Researcher: The target is a LexA DNA binding domain-containing protein from Natronincola, with this sequence: MGNGKLSILRAIEKYIRENGFNPTVGEVCRSLSIYSPNKVHSYLNQLEVLGIIEKQEIFQRGAMKITDKGREVIRAYEIIG

The starting nanobody, numbered sequentially along its chain, is: QVQLQESGGGVVGPGGSLRLACAFSGRTSSITAAAWFRQTPGEERDFVAAILVLLGSISYGDFVEGRFTITRDNAKNTVNLQMNFLKPEDTADYYCAAVMFDRLLRATLYWGQGTQVTVSS

Predicted structure:
């Protein structure tokens, strides 16, 4: 079951909803303590390659933005599952 | 637009197995998620299983209890539901569904016509 990528994507979305801004990699790692940092980085890289997230730099803060395709994936999950 | 056609339904005894297939045609490259639902007369459709196309993530309704497996065959443009250890309460019309989005992130849900599964003692 491919839950790791979905779990990370949902964690990013939850962070944005709760805080009003995009999280850094470090903030995602801290929110998902059940995964090792290497595992989180691997899933984030996979999500970026798929075009689901992208890197965003605002005021030298390296954050991760959910793309339109990523929002489609989240919306599809919410509609179906 | 996309069209969905279910097949594989039928009558089986308790503990038996069936394999349902949902064939997609049309603009299948835009499908974001595919799913199976089921419905008995007078009730709302119950979620059975789903697959998120890009991530490959799979989810099941609680009542499935490990008995069903959803798979996707990209070459055949199908999404299949292997149903094992069937119980009388699994009797229902089974529908496949697909989710597509337009450029404004508006979702459209497409449904097949359904295939009847009957589990009789």
């Amino acid at each position: 079951m491919g839950n790791g990528k979905l779990s990370i994507l949902r964690a990013i979305e939850k962070y944005i909803r709760e805080n009003g801004f995009n999280p850094t990699v470090g903030e995602v790692c801290r929110s998902l303590s059940i995964y090792s940092p290497n595992k989180v980085h691997s899933y984030l890289n996979q999500l970026e390659v798929l075009g689901i997230i992208e890197k965003q730099e605002i005021f030298q803060r390296g954050a991760m933005k959910i793309t339109d395709k990523g929002r489609e994936v989240i919306r599809a999950y919410e509609i179906i599952g | 637009q996309v069209q969905l056609q279910e097949s594989g339904g039928g009558v089986v005894g308790p503990g038996g197995s069936l394999r349902l297939a949902c064939a997609f045609s049309g603009r299948t490259s835009s499908i974001t998620a595919a799913a199976w639902f089921r419905q008995t007369p007078g009730e709302e459709r119950d979620f059975v299983a789903a697959i998120l196309v890009l991530l490959g993530s799979i989810s099941y309704g609680d009542f499935v209890e490990g008995r069903f497996t959803i798979t996707r065959d990209n070459a055949k443009n199908t999404v299949n539901l292997q149903m094992n250890f069937l119980k009388p309460e699994d009797t229902a019309d089974y529908y496949c569904a697909a989710v597509m989005f337009d450029r404004l992130l508006r979702a459209t849900l497409y449904w097949g016509q359904g295939t009847q599964v009957t589990v009789s003692s």

Modeller: Every structure here is computed, and every statement about binding is a prediction from a modelled interface, not a measurement.

Researcher: The first trial puts asparagine in place of Leu54 and isoleucine in place of Leu55, both in CDR2. Leu54 rests against the target's Ile52 and Lys69, and Leu55 against its Lys5, Leu6, Ile52 and Val73. What happens?

Modeller: Predicted affinity falls sharply, and no reliable bound structure emerges. Polar asparagine may suit this greasy patch poorly, but the two effects can't be separated.

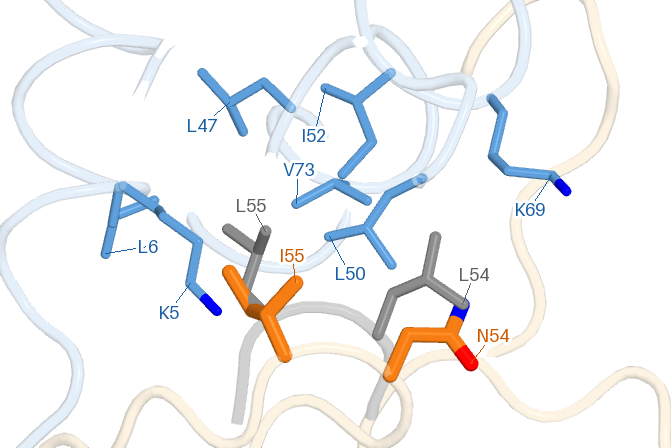
Asparagine at 54 and isoleucine at 55, overlaid on the parent's pose near target Leu6, Ile52 and Lys69, with old side chains gray, new ones orange and target residues blue. Only one of the repeated predictions is pictured each time, with dashes for its possible hydrogen bonds; only those that persist from model to model count as bonds in the text.

Researcher: What about proline in place of Leu54, with lysine in place of Ser57, which grazes the target's Gly2 and Leu6?

Modeller: The pair is predicted to destabilize the complex severely, leaving its arrangement uncertain. Lysine brings positive charge near the target's Lys5 and proline restricts the loop, so either could contribute.

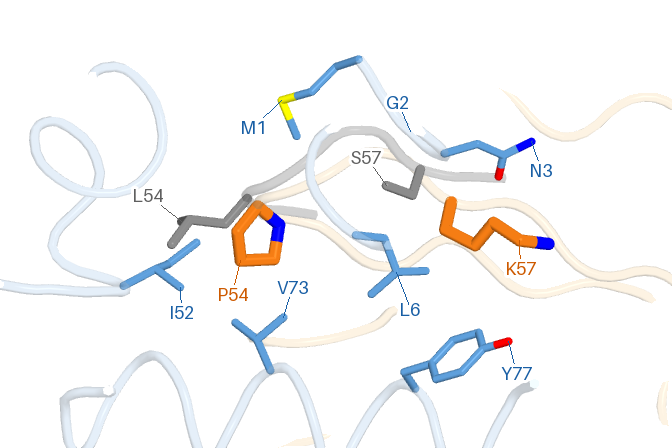
Proline at 54 and lysine at 57, with target Gly2, Leu6 and Ile52.

Researcher: Suppose phenylalanine goes in place of both Ala33 in CDR1 and Val99 in CDR3. Ala33 skims the target's Ala76 and Ile80, while Val99 sits against those and Ile79.

Modeller: That is expected to hurt badly, and the nanobody finds no convincing placement. Two large rings may overcrowd the space beside this target helix.

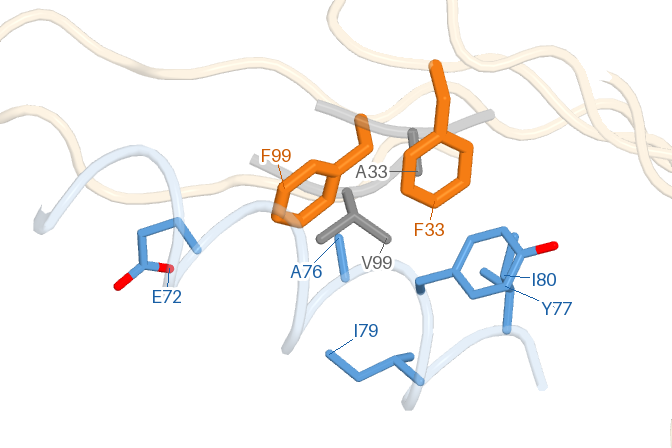
Phenylalanines at 33 and 99, with target Ala76, Ile79 and Ile80.

Researcher: And threonine in place of both Ser57 and Ile58? Ile58 only brushes the target's Met1 and Asn3.

Modeller: Predicted affinity holds about level. Thr57 hydrogen-bonds to the target's Asn3, Thr58 makes no lasting contact, and the binder's Ala35, Phe47 and Val99 lose the target's Ile80. Gain and loss may cancel, and the parent stays.

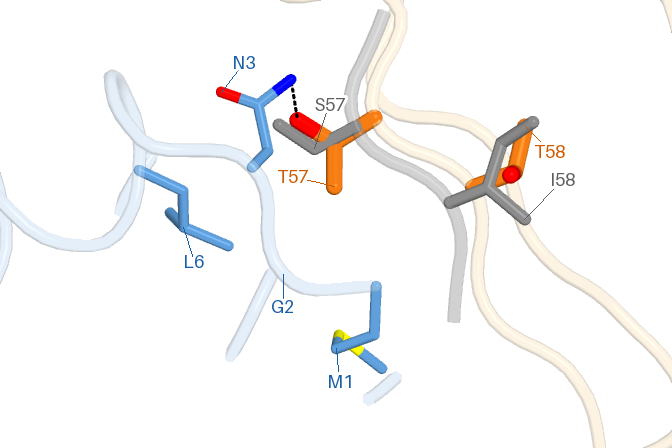
Threonines at 57 and 58, with target Met1, Gly2, Asn3 and Leu6.

Researcher: Now threonine in place of Ser57 comes with tyrosine in place of Phe101, a CDR3 ring lying against the target's Glu72, Arg75 and Ala76.

Modeller: This is predicted to diminish binding greatly, with no trustworthy complex. Thr57 was tolerated in the previous pairing, so suspicion leans toward tyrosine's hydroxyl, though it isn't isolated.

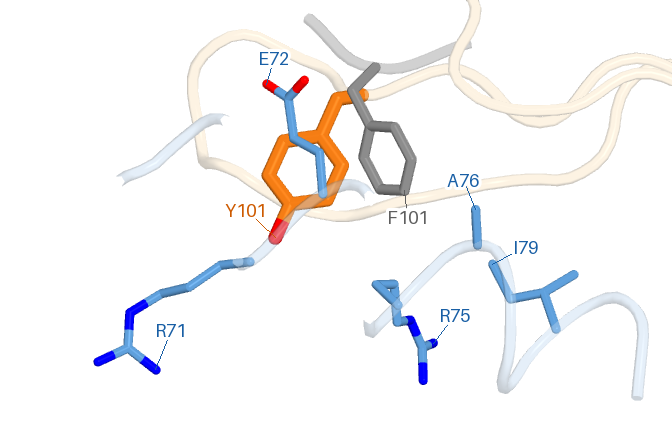
Tyrosine at 101, with target Glu72, Arg75 and Ala76.

Researcher: What does arginine in place of Phe101 do alone, facing those same residues?

Modeller: Predicted affinity drops steeply, and the binding mode is unresolved. Arginine could pair with the target's Glu72, but Arg75 is close too, and a flexible charged chain probably replaces a flat nonpolar ring poorly.

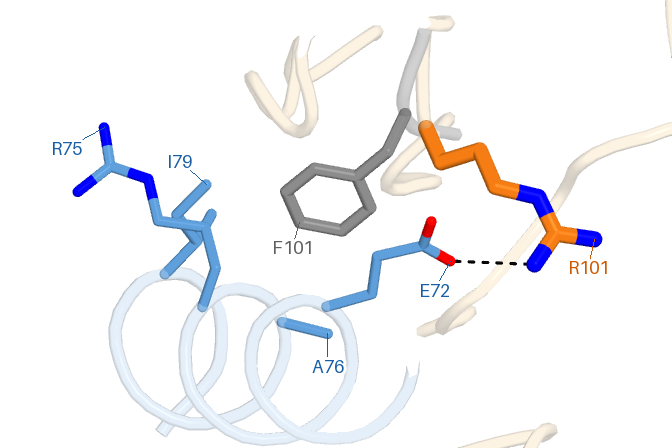
Arginine at 101, with target Glu72, Arg75 and Ala76.

Researcher: Take asparagine in place of Leu52, a CDR2 residue nestled against the target's Leu6, Ala76 and Tyr77.

Modeller: It is predicted to destabilize the complex strongly, and no dependable structure results. Burying an amide among these hydrophobic groups likely costs it water without offering enough hydrogen bonds in return.

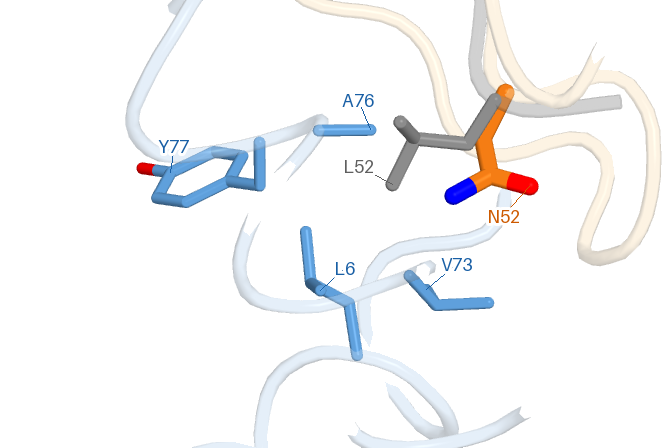
Asparagine at 52, overlaid on the parent's pose beside target Leu6, Ala76 and Tyr77.

Researcher: How about isoleucine in place of Leu105? That CDR3 leucine leans on the target's Asp68 and Glu72, and has a backbone hydrogen bond with Arg75.

Modeller: The mutation is expected to hurt a great deal, leaving the docking in doubt. Both residues are hydrophobic, so shape is the likely issue: isoleucine branches nearer the backbone.

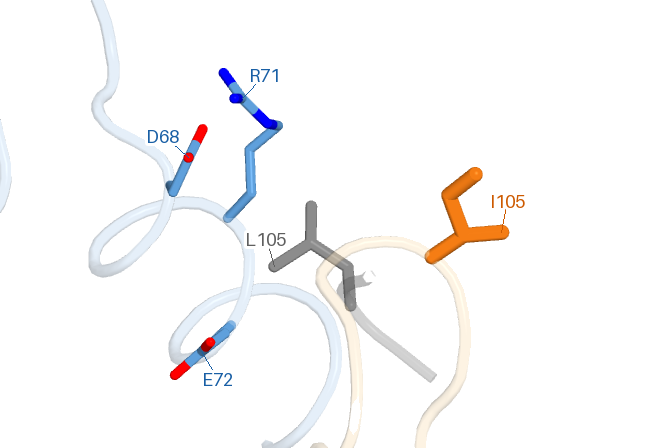
Isoleucine at 105, with target Asp68, Arg71 and Glu72.

Researcher: Next come threonine in place of Ala35, which touches the target's Ile80, and tryptophan in place of Leu54, beside its Ile52 and Lys69.

Modeller: Predicted affinity falls. Thr35 keeps its contact, while Trp54 holds the target's Lys69 and trades Ile52 for Val73. The binder's Val99 also loses the target's Ile79, so added bulk at either site may shift the fit.

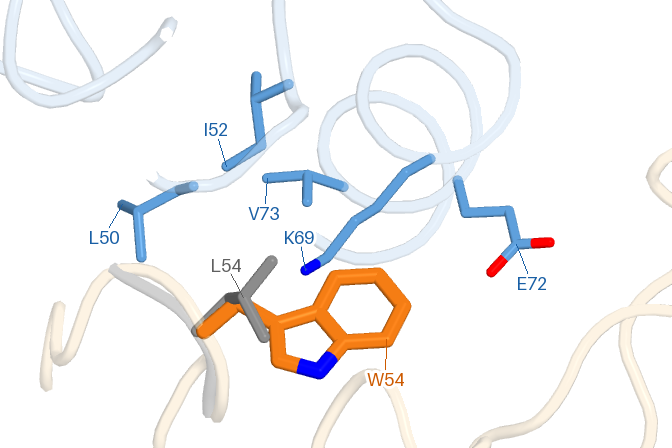
Tryptophan at 54, with target Ile52, Lys69 and Val73.

Researcher: What of isoleucine in place of Ala34, at the fringe of the target's Ile80, plus aspartate in place of Ser57, near its Gly2 and Leu6?

Modeller: Binding is predicted to stay much the same, so neither is kept. Asp57 meets the target's Asn3 and Leu6, hydrogen-bonding to Leu6's backbone. But Ile34 has no stable contact and the binder's Val99 loses the target's Ile79, perhaps offsetting that.

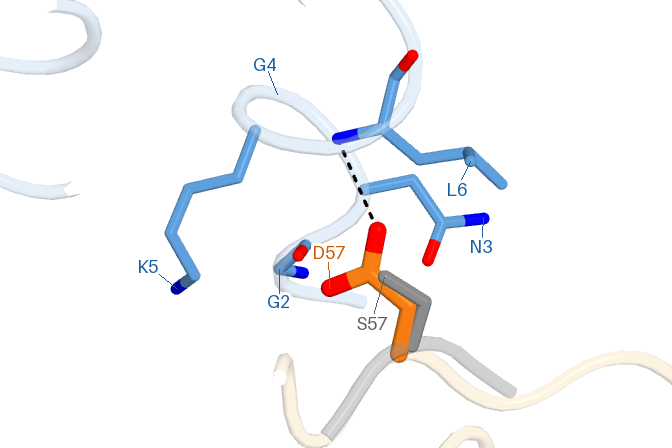
Aspartate at 57, with target Asn3, Lys5 and Leu6.

Researcher: Consider methionine in place of Leu52, against the target's Leu6, Ala76 and Tyr77, with threonine in place of Ser57.

Modeller: Together they are predicted to diminish binding. Met52 gives up the target's Leu6 for Val73, and Thr57 touches Asn3. The binder's Thr32 and Val99 lose the target's Glu72 and Ala76, respectively. Unbranched methionine may fill this site less snugly.

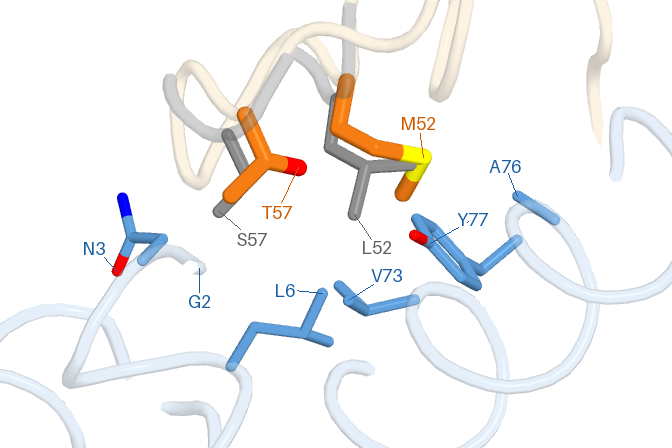
Methionine at 52 and threonine at 57, with target Asn3, Leu6, Val73 and Tyr77.

Researcher: And proline in place of Ala34, by the target's Ile80, again with threonine in place of Ser57?

Modeller: That is expected to hurt. Thr57 hydrogen-bonds to the target's Gly2 backbone, but Pro34 makes no consistent contact. The binder's Thr32 loses the target's Glu72, and Ala35 loses Ile80, suggesting that proline may distort the stretch between them.

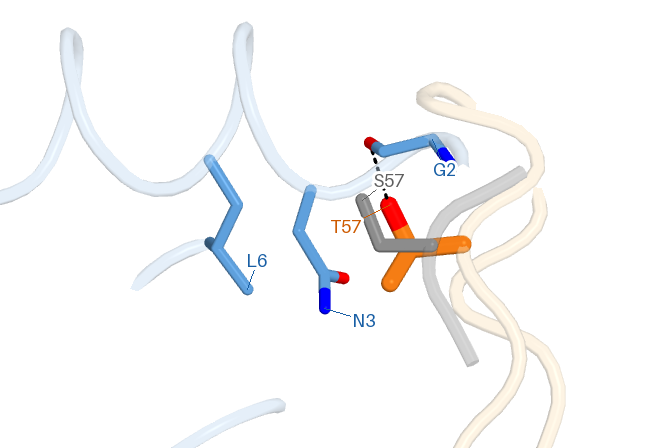
Threonine at 57, with target Gly2, Asn3 and Leu6.

Researcher: This trial pairs aspartate in place of Ser57 with threonine in place of Ile58. Both old residues lightly touch the target's N-terminal region.

Modeller: The pair is predicted to stabilize the complex, and this becomes the parent. Asp57 lies against the target's Asn3, forms a salt bridge with Lys5, and hydrogen-bonds to the Lys5 and Leu6 backbone. Thr58 adds a backbone hydrogen bond with Asn3, although the binder's Leu52 loses the target's Ala76. A carboxylate suits the amide groups and positive charge at this helix's start. Neither mutation brought a gain with its earlier partner, so they may cooperate.

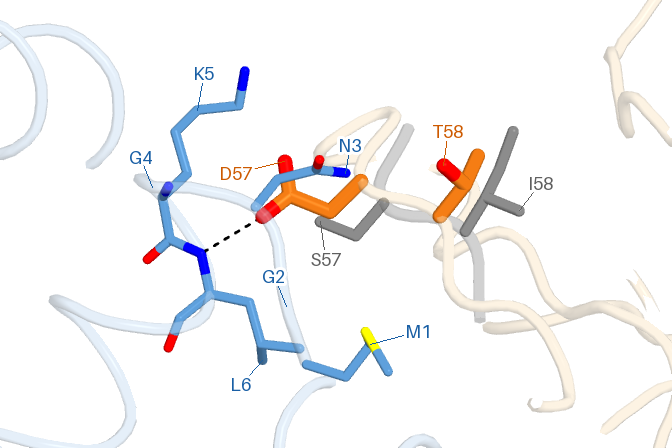
Aspartate at 57 and threonine at 58, with target Asn3, Lys5 and Leu6.

Researcher: From that parent, try tyrosine in place of Thr32 and histidine in place of Thr58. Thr32, in CDR1, contacts the target's Glu72, Val73 and Ala76, and Thr58 has that bond with Asn3.

Modeller: Predicted affinity plunges, with no credible bound arrangement. Tyrosine may be too large against the helix, or histidine may disturb the neighbouring hydrogen bonds.

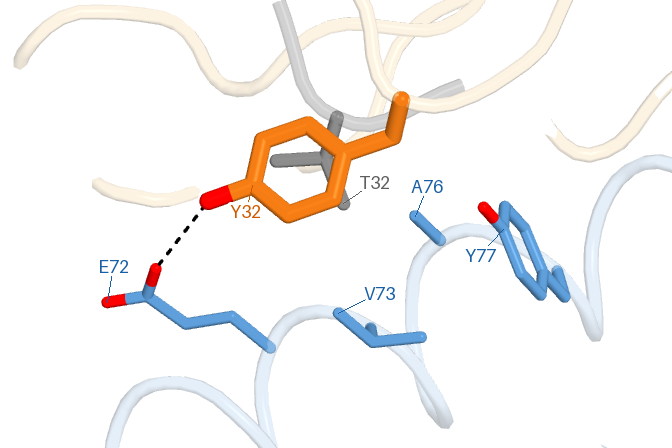
Tyrosine at 32, with target Glu72, Val73 and Ala76.

Researcher: What about proline in place of both Ser29 and Leu54? Ser29, in CDR1, has no regular target contact, while Leu54 now touches the target's Leu50, Ile52 and Lys69.

Modeller: This is predicted to boost binding, and both carry forward. Pro29 still makes no lasting contact, and Pro54 meets the target's Lys69 and Val73. The contacts don't explain the gain, though either proline might steady its loop. The earlier loss with Pro54 may therefore reflect Lys57 or the different parent.

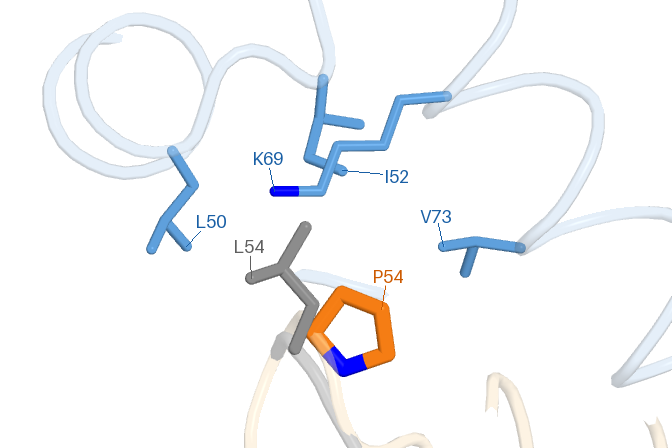
Proline at 54, with target Leu50, Ile52, Lys69 and Val73.

Researcher: Now isoleucine in place of Leu55, alone. The leucine sits among the target's Lys5, Leu6, Ile52 and Val73, with a backbone hydrogen bond to Lys5.

Modeller: Predicted affinity rises, making this the parent. Ile55 keeps all those contacts, and the binder's Leu105 gains one with the target's Asp68. Isoleucine may fit the hydrophobic pocket better in this loop. The first trial's loss thus points toward Asn54 or the original loop context.

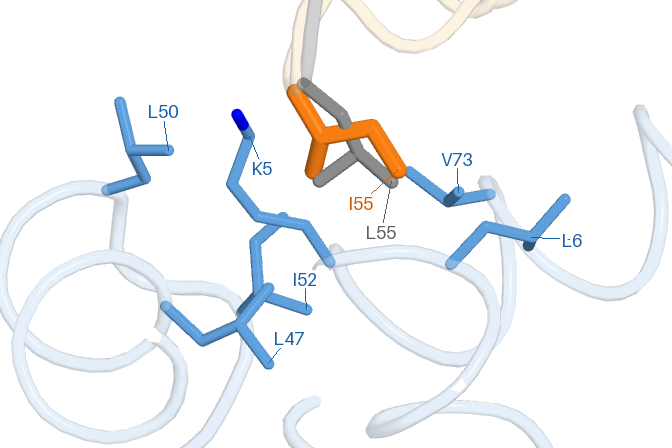
Isoleucine at 55, with target Lys5, Leu6, Ile52 and Val73.

Researcher: And tryptophan in place of Phe101, with isoleucine in place of Leu105? Phe101 now contacts the target's Glu72 and Arg75, and Leu105 its Asp68 and Glu72.

Modeller: They are predicted to destabilize the complex. Trp101 retains both contacts, but Ile105 loses its hold, and the binder's Pro54 parts from the target's Lys69. That fits the earlier loss with Ile105 alone, although tryptophan may contribute.

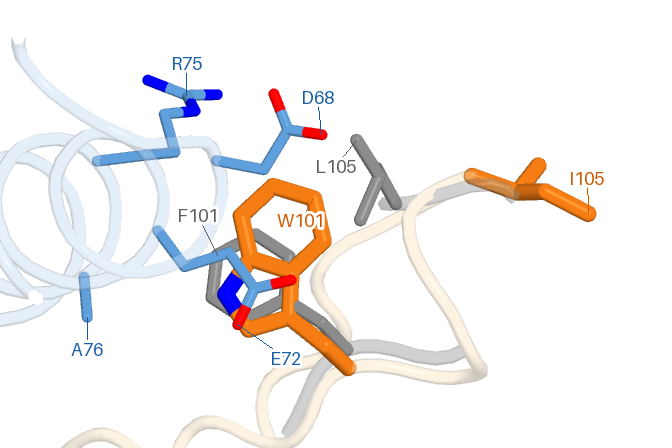
Tryptophan at 101 and isoleucine at 105, with target Asp68, Glu72 and Arg75.

Researcher: Then there is arginine in place of Ile55, in the pocket by the target's Leu6 and Val73, with aspartate in place of Ser59, which just reaches its Met1.

Modeller: That is expected to hurt severely, and no well-defined complex appears. Arginine would put positive charge into a hydrophobic site beside the target's Lys5, a plausible cause, though Asp59 isn't cleared.

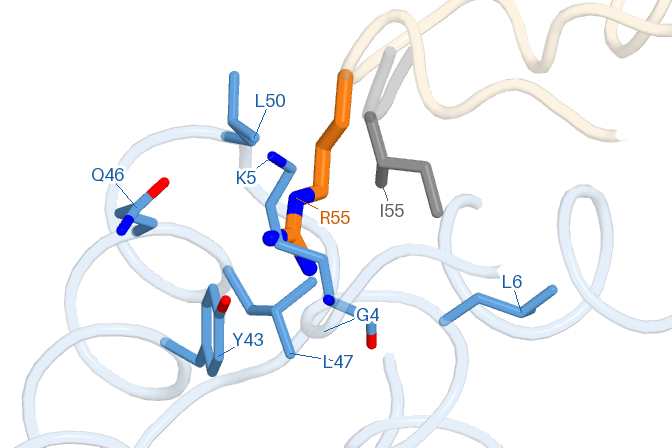
Arginine at 55, overlaid on the parent's pose near target Lys5, Leu6, Leu47 and Leu50.

Researcher: Which design comes out best overall?

Modeller: The one carrying Pro29, Pro54, Ile55, Asp57 and Thr58. Its predicted binding is far stronger than the starting nanobody's, and its interface is modelled with confidence. Its sequence is: QVQLQESGGGVVGPGGSLRLACAFSGRTPSITAAAWFRQTPGEERDFVAAILVPIGDTSYGDFVEGRFTITRDNAKNTVNLQMNFLKPEDTADYYCAAVMFDRLLRATLYWGQGTQVTVSS

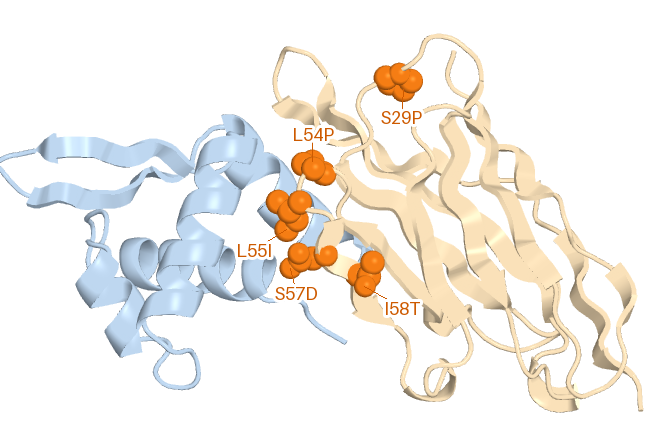
The final complex, with the target pale blue, the binder pale orange and the side chains that differ from the start as orange spheres.

Researcher: So what does this target want from a binder?

Modeller: The predictions favor branched hydrophobic side chains in CDR2: Leu52 against the target's Leu6, Val73 and Tyr77, and Ile55 against its Leu6, Ile52 and Val73. Beside them, they favor Asp57 paired with Thr58, bonding to the target's Asn3, Lys5 and Leu6. Prolines at binder positions 29 and 54 are favored together, with their separate contributions unknown.

Along the target's C-terminal helix, the predictions favor keeping the binder's compact Thr32, Ala35 and Val99, with Phe101 against the target's Glu72 and Arg75, and Leu105 against its Asp68 and Glu72. Single mutations argue against asparagine at binder position 52, arginine at 101 and isoleucine at 105. Paired mutations warn, less conclusively, against large rings at 32, 33 or 99, and against positive charge at 55 or 57, near the target's Lys5.